# A nanobody interface with a Haloferacales HPr protein

## The covered surface

The binder covered a largely helical surface of an HPr family phosphocarrier protein from Haloferacales, where acidic side chains and exposed loop backbone lay beside a small hydrophobic patch. All structures and binding effects here were computed and would need confirming by experiment.

Target sequence: MERVVTVVPEDGLHARPAAKFVETAGEYEARVTVEPVDESRPAVAADSMLAVTGLGIKGGNSVKLVADGDDAEAVLDALEAVLTETVDESQ

Starting nanobody sequence: QVQLVESGGGLVQAGGSLRLSCAASGITVSDFTMAWYRQDPGKQRALVARINRLGRIRYDDSVKGRFTISRDNAKNTVHLQMNSLKPEDTAVYYCNALDVFTGEDYWGQGTQVTVSS

The predicted pose of the binder on its target:
């Protein structure tokens, strides 16, 4: 099951937003990978902080999420919510 | 001030077992997502196993059923029990601690595991 999401946080997938993404992926049983849509980097495990931050994803970039498992739809919904969440204090 | 010290690596024959330990100081392991990564020569570190603050565990598919991550809160230590070892498990193994509230993580220096055929 696949989903394309445009990353909303201005600083992208780094530090706290990346930690939230990785922890969310790890709470489900499905295997999830993330890759930039422009194919500049290969897909990586969504539950690895090192791999996720190494993608260099910034706000406004799009990523492809691929989930395989019984709870694939649920984890994709949760991860999309994380990636599209606006941080109030950054306003 | 945070230190993670791995131990328990070494040389073992295929089919054998090793138990890695990660002794933490400056943090409480139950407050962090703890993980083991491994690095093959010329490659990036890859996630092997993780245990989050609530005790939920994830394994890489290549080690599932053979490796077990565990946490000993009394000793402030995380372990990786590695059974049925294969030559392809040969790597430097690193302990990692992730602070999920800040996104900051910490690494140990690594311990070598070598599996001979």
């Amino acid at each position: 099951m696949e989903r394309v999401v445009t990353v909303v946080p201005e600083d992208g997938l780094h530090a706290r937003p990346a930690a939230k993404f990785v922890e969310t992926a790890g709470e489900y049983e499905a295997r999830v990978t993330v890759e930039p849509v422009d194919e500049s980097r290969p897909a990586v495990a969504a539950d690895s902080m090192l791999a996720v931050t190494g993608l260099g994803i910034k706000g406004g970039n799009s990523v492809k999420l691929v989930a395989d498992g019984d709870d694939a739809e649920a984890v994709l919904d949760a991860l999309e919510a994380v990636l599209t969440e606006t941080v109030d204090e950054s306003q | 001030q945070v230190q993670l010290v791995e131990s328990g690596g070494g040389l073992v024959q295929a089919g054998g077992s090793l138990r890695l330990s990660c002794a933490a100081s400056g943090i409480t392991v139950s407050d962090f997502t703890m993980a083991w990564y491994r690095q093959d020569p010329g490659k990036q570190r890859a996630l092997v196993a993780r245990i989050n603050r609530l005790g939920r565990i994830r394994y890489d598919d290549s080690v599932k059923g053979r490796f077990t991550i565990s946490r000993d809160n009394a000793k402030n230590t995380v372990h990786l029990q590695m059974n049925s070892l294969k030559p392809e498990d040969t790597a430097v193994y690193y302990c990692n601690a992730l602070d999920v509230f800040t996104g900051e993580d910490y690494w140990g220096q690594g311990t070598q595991v070598t599996v001979s055929s």

Numbering ran sequentially along each chain, without an antibody scheme. In the starting model, the binder's second complementarity-determining region (CDR2) faced target Glu23, Glu27 and Asp47, while CDR3 reached target Arg16, Glu23 and Met49. The framework lay against target Arg31 and the stretch from Asp47 to Leu50.

## CDR2 and the acidic helix

Engineered into the starting design, the mutations arginine 50 to asparagine and arginine 56 to histidine greatly loosened predicted binding. Binder Arg50 had formed a salt bridge with target Glu23, and Arg56 had hydrogen-bonded to the backbone of target Glu27. The mutant could not be placed reliably. Removing two positive charges from opposite an acidic surface was one possible cause.

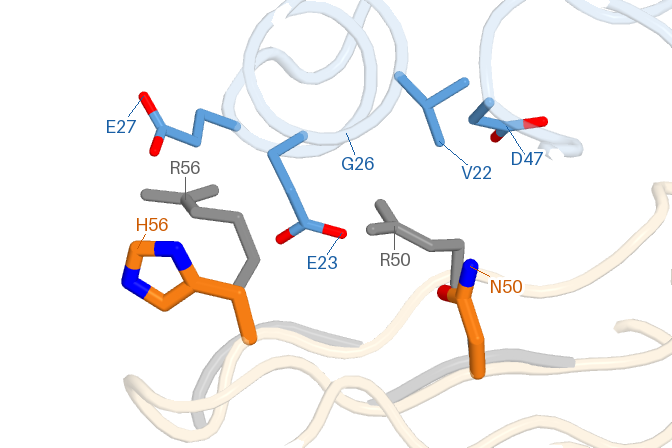
Arginine 50 to asparagine and arginine 56 to histidine are overlaid on the earlier pose, with old side chains gray, new ones orange, and target residues including Glu23, Glu27 and Asp47 blue. The close-ups each come from a single predicted structure, whose polar contacts are dashed; some don't hold up in repeat predictions, and the text doesn't count them.

Mutating leucine 54 to arginine raised predicted binding. Binder Leu54 had made no consistent contact, whereas Arg54 formed a salt bridge with target Glu27, and binder Asn52 gained a hydrogen bond to the same glutamate. A long, positive side chain apparently put an idle position to use. This mutant became the running best.

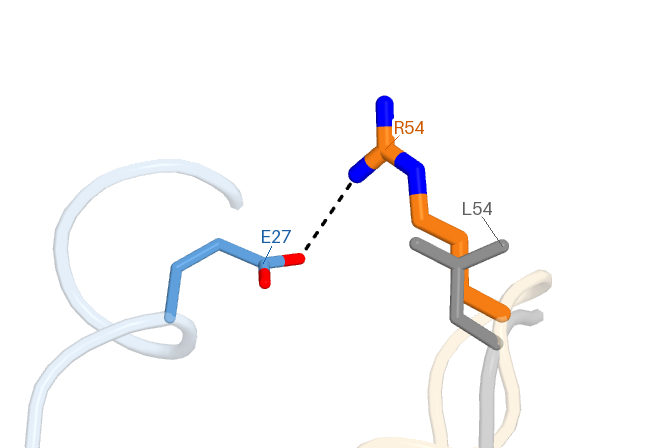
Leucine 54 to arginine is shown beside target Glu27.

The binder with asparagine 52 to tyrosine and tyrosine 59 to glutamate was expected to bind far less avidly than the running best. Binder Asn52 had hydrogen-bonded to target Glu27, and the backbone of Tyr59 to target Arg31. No dependable complex emerged. Crowding by the new ring or the added negative charge could have been responsible.

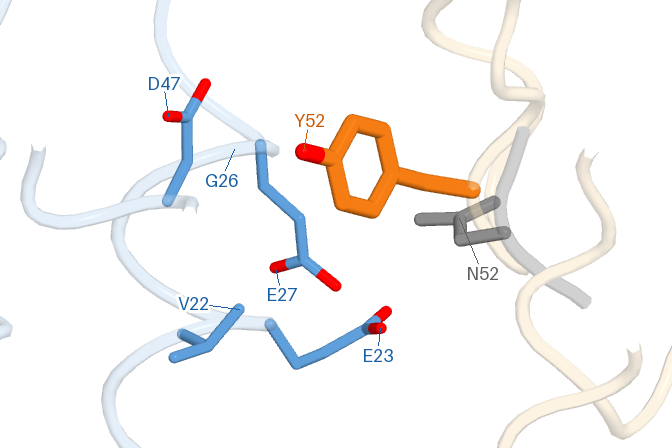
Asparagine 52 to tyrosine is shown near target Glu23, Gly26 and Glu27.

## CDR2 and CDR3 across the helical face

The model indicated that if arginine 50 to threonine and valine 100 to threonine were introduced, binding would probably be severely compromised. Both binder residues had met target Glu23, Arg50 through a salt bridge and Val100 through packing. Threonine shortened the first side chain and made the second more polar, but without a trustworthy structure neither effect could be traced.

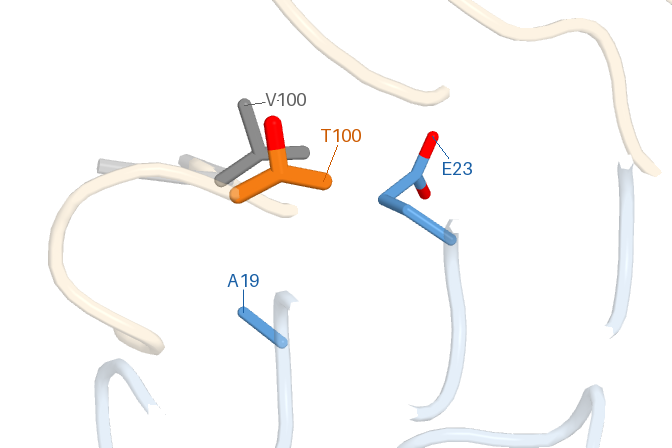
Valine 100 to threonine is overlaid on the earlier pose beside target Ala19 and Glu23.

Leucine 98 to isoleucine with phenylalanine 101 to tryptophan left the nanobody a much weaker binder in the prediction. Binder Leu98 had rested against target Met49, and the backbone of Phe101 had hydrogen-bonded to target Arg16. The mutant's placement was uncertain. Although both mutations were conservative, the shifted branch point or the larger ring may have distorted CDR3.

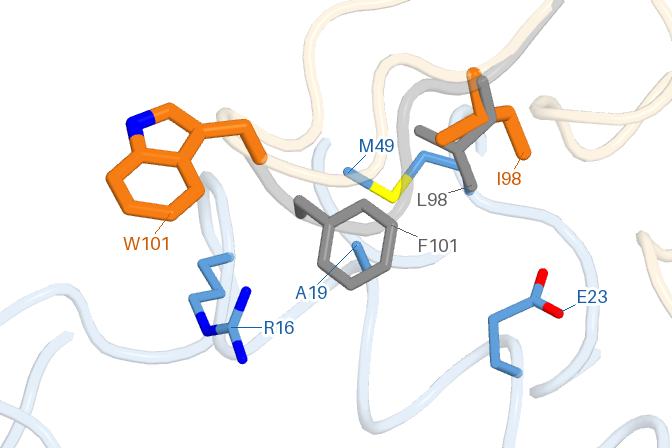
Leucine 98 to isoleucine and phenylalanine 101 to tryptophan are overlaid on the earlier pose near target Arg16, Ala19, Glu23 and Met49.

Engineered into the running best, arginine 56 to tyrosine and aspartate 105 to glutamate tightened predicted binding. Binder Arg56 had by then formed a salt bridge with target Glu29; Tyr56 gave this up but still lay against target Glu27. Binder Glu105 packed against target Met49, which Asp105 had only grazed. The flat ring and the extra methylene may each have improved the fit, and both mutations were carried forward.

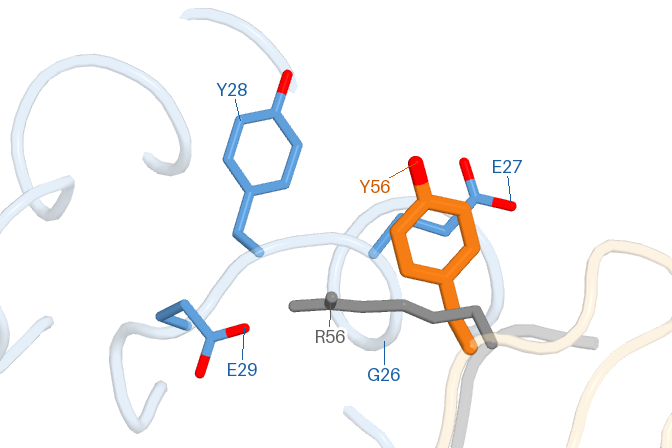
Arginine 56 to tyrosine is shown with target Gly26, Glu27, Tyr28 and Glu29.

Here asparagine 52 to serine with aspartate 99 to arginine sharply lowered computed binding. Binder Asn52 had hydrogen-bonded to target Glu27, while Asp99 had only skimmed target Ala19. The model found no convincing arrangement for the mutant. Serine may have been too short to keep the bond, or the charge reversal may have disturbed CDR3.

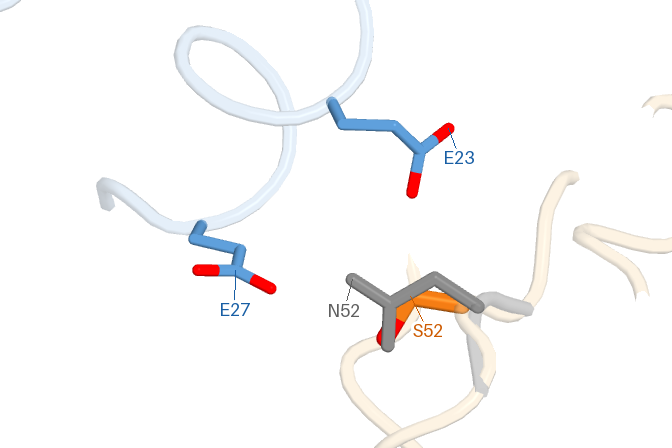
Asparagine 52 to serine is overlaid on the earlier pose beside target Glu23 and Glu27.

The binder with arginine 50 to lysine and tyrosine 56 to asparagine was predicted to bind much less avidly than the running best. Binder Arg50 had paired with target Glu23 and hydrogen-bonded to the backbone of target Asp47, while Tyr56 had leaned on target Glu27. Conserving the charge at position 50 did not secure a well-defined complex, perhaps because side-chain shape mattered at one or both sites.

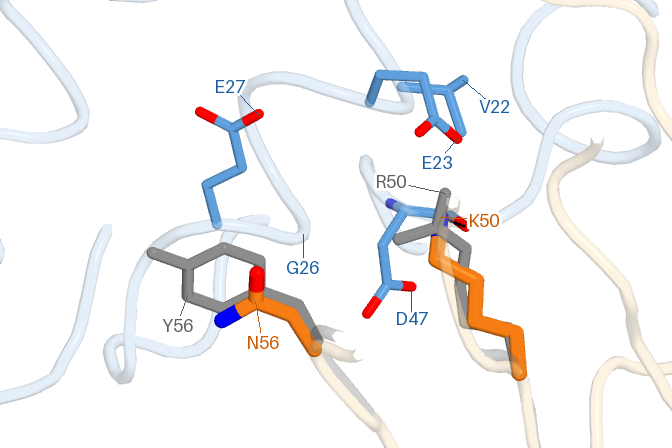
Arginine 50 to lysine and tyrosine 56 to asparagine are shown near target Glu23, Glu27 and Asp47.

Were leucine 98 to methionine and threonine 102 to lysine introduced, binding would be expected to suffer badly. Binder Leu98 had sat against target Ala19 and Met49, and Thr102 had brushed target Ala15 and Arg16. The mutant lacked a reliable binding position. Flexible methionine may have fitted less snugly, or lysine may have been repelled by target Arg16.

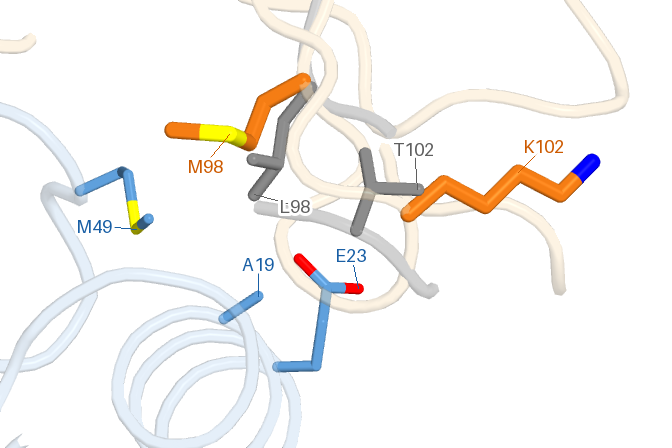
Leucine 98 to methionine and threonine 102 to lysine are overlaid on the earlier pose near target Ala19, Glu23 and Met49.

## Around target Gly26, Glu27 and Met49

Arginine 50 to methionine with threonine 102 to valine left the nanobody a stronger predicted binder. Binder Met50 packed against target Gly26, giving up arginine's bonds to Glu23 and Asp47, and binder Thr33 lost its hydrogen bond to Glu23. In exchange, binder Arg53 and Arg54 both gained salt bridges with Glu23. Binder Val102, like threonine, scarcely met target Ala15 and Arg16.

Methionine plausibly suited the bare helix surface at the glycine while neighbouring arginines took over the charge pairing, although a contribution from valine could not be excluded. Both mutations entered the running best.

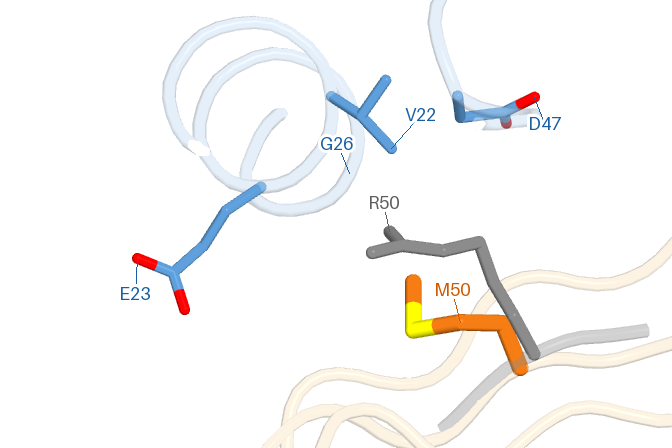
Arginine 50 to methionine is shown with target Val22, Glu23, Gly26 and Asp47.

Engineered into the running best, the glutamate 105 to aspartate mutation greatly loosened modelled binding. Binder Glu105 had rested on target Met49, and the mutant could not be positioned with confidence. Because the charge was unchanged, the result suggested that side-chain reach mattered in this background, even though earlier designs had accommodated aspartate.

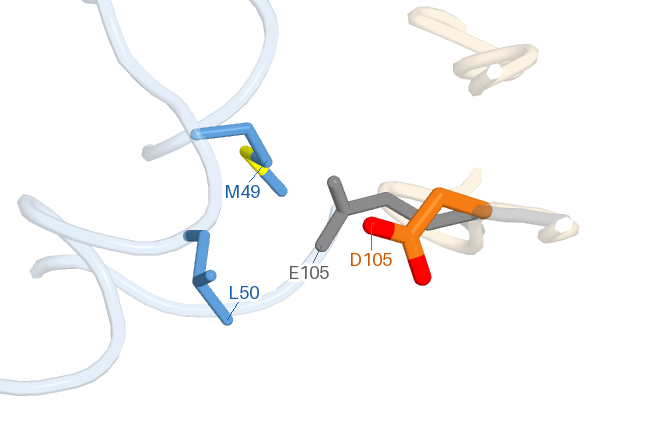
Glutamate 105 to aspartate is overlaid on the earlier pose beside target Met49 and Leu50.

On its own, tyrosine 56 to asparagine lowered predicted binding steeply. Binder Tyr56 had packed against target Glu27, whereas Asn56 made only glancing contact with Gly26 and Glu27. Binder Asn52 also lost its hydrogen bond to Glu27, and Arg54 lost both salt bridges. A large side chain at position 56 therefore seemed to support the surrounding polar network.

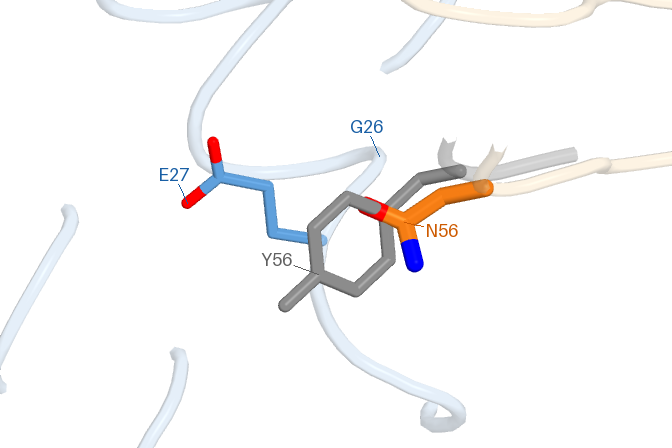
Tyrosine 56 to asparagine is shown beside target Gly26 and Glu27.

## The CDR2 arginines and their neighbours

The binder with arginine 54 to asparagine and arginine 58 to lysine was expected to bind far less avidly than the running best. Binder Arg54 had bridged target Glu23 and Glu27. Binder Arg58 had paired with target Asp47 and hydrogen-bonded to the backbone of target Ala25, Tyr28 and Ala30. No credible complex was obtained, possibly because asparagine lacked the charge and lysine the forked hydrogen-bonding tip of arginine.

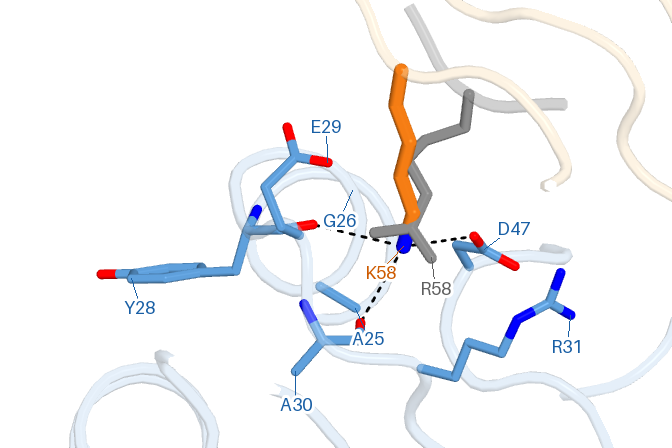
Arginine 58 to lysine is shown near target Ala25, Tyr28, Ala30 and Asp47.

If arginine 53 to histidine and aspartate 99 to leucine were introduced, binding was predicted to be heavily compromised. Binder Arg53 had formed a salt bridge with target Glu23, while Asp99 had hardly reached target Ala19. The mutant's orientation was unresolved. Short, mostly neutral histidine probably replaced arginine poorly, but an effect of leucine on the shape of CDR3 remained possible.

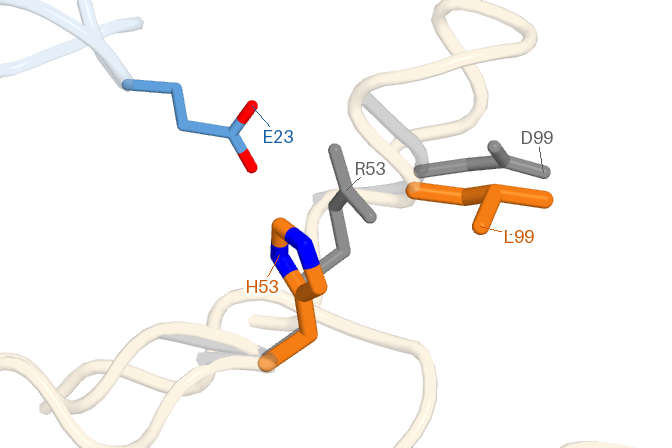
Arginine 53 to histidine and aspartate 99 to leucine are overlaid on the earlier pose with target Glu23.

Arginine 58 to glutamine left the nanobody a far weaker binder in the model, with no settled position on the target. The mutation removed a positive charge from near target Arg31, but also the group that had engaged target Asp47 and three backbone sites. Those bonds apparently outweighed any repulsion, and a shorter, neutral amide was unlikely to reproduce them.

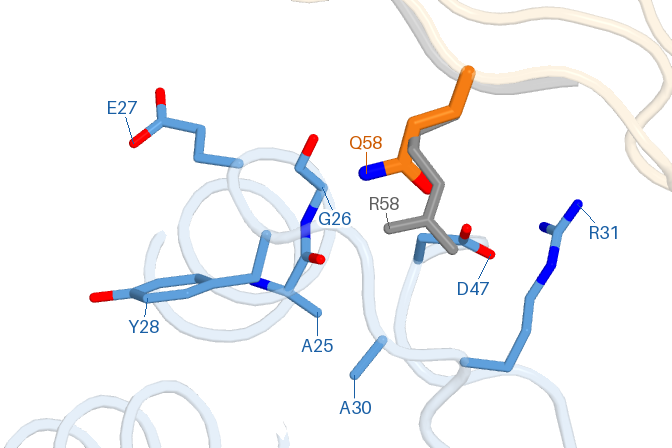
Arginine 58 to glutamine is overlaid on the earlier pose near target Ala25, Tyr28, Ala30, Arg31 and Asp47.

Engineered into the running best, the tyrosine 59 to phenylalanine mutation roughly preserved predicted binding. Both binder residues hydrogen-bonded to target Arg31 through their own backbone, which probably explained why the hydroxyl was dispensable. The running best retained Tyr59.

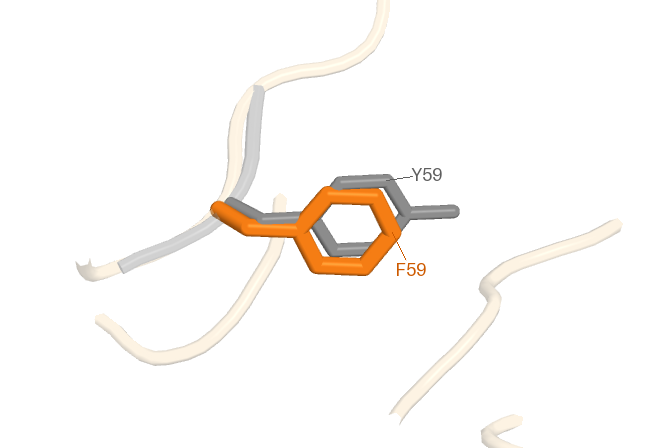
Tyrosine 59 to phenylalanine is shown with no target residue close enough to be drawn.

Here arginine 54 to asparagine with valine 102 to threonine greatly lowered computed binding. Binder Asn54 made a hydrogen bond to target Glu27 in place of arginine's salt bridges with Glu23 and Glu27, while binder position 102 stayed at the fringe of target Ala15 and Arg16. The lost charge pairing was the likelier cause, although the mutations were not separated.

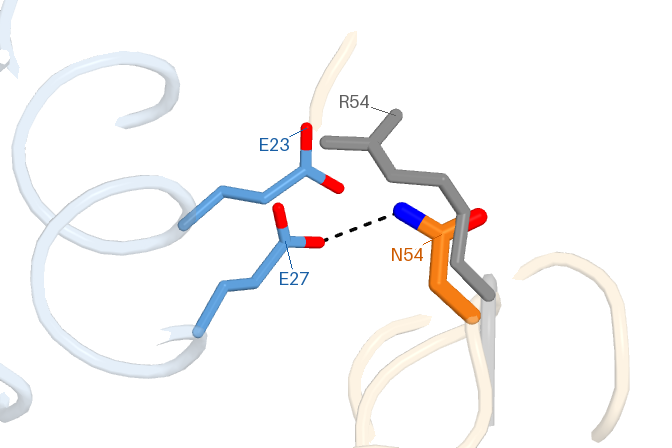
Arginine 54 to asparagine is shown beside target Glu23 and Glu27.

## The whole interface

The best design combined leucine 54 to arginine, arginine 56 to tyrosine, aspartate 105 to glutamate, arginine 50 to methionine and threonine 102 to valine. It was predicted to bind far better than the starting nanobody, and its interface was modelled with confidence.

Final sequence: QVQLVESGGGLVQAGGSLRLSCAASGITVSDFTMAWYRQDPGKQRALVAMINRRGYIRYDDSVKGRFTISRDNAKNTVHLQMNSLKPEDTAVYYCNALDVFVGEEYWGQGTQVTVSS

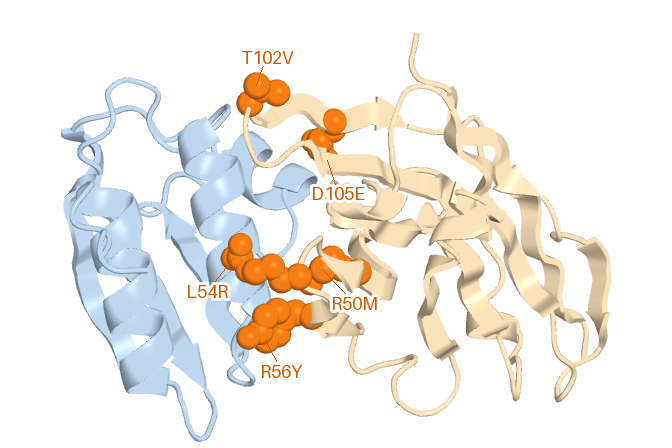
The final complex is shown with the target pale blue, the binder pale orange, and side chains that differ from the start as orange spheres.

The predictions favored a CDR2 that met the target's acids with arginines: Arg53 and Arg54 at target Glu23 and Glu27, and Arg58 at target Asp47 and the loop backbone. Between these, they favored packing side chains, with methionine at position 50 over target Gly26 and tyrosine at 56 against Glu27, alongside a hydrogen-bonding asparagine at 52. On the hydrophobic patch, they favored binder Leu98 and the longer reach of Glu105 against target Met49. Binder Tyr37 and Trp107 covered target Leu50 but were never varied.

The clearest changes to avoid, each modelled alone, were asparagine at binder position 56, glutamine at 58 and aspartate at 105. Replacing binder Asn52, Arg53, Arg54, Leu98 or Asp99 was also disfavored, as was asparagine, threonine or lysine at 50, though only in paired mutants. Overall, the predictions favored positive charge placed within reach of the target's acids, supported by side chains long enough to pack against the surface beside them.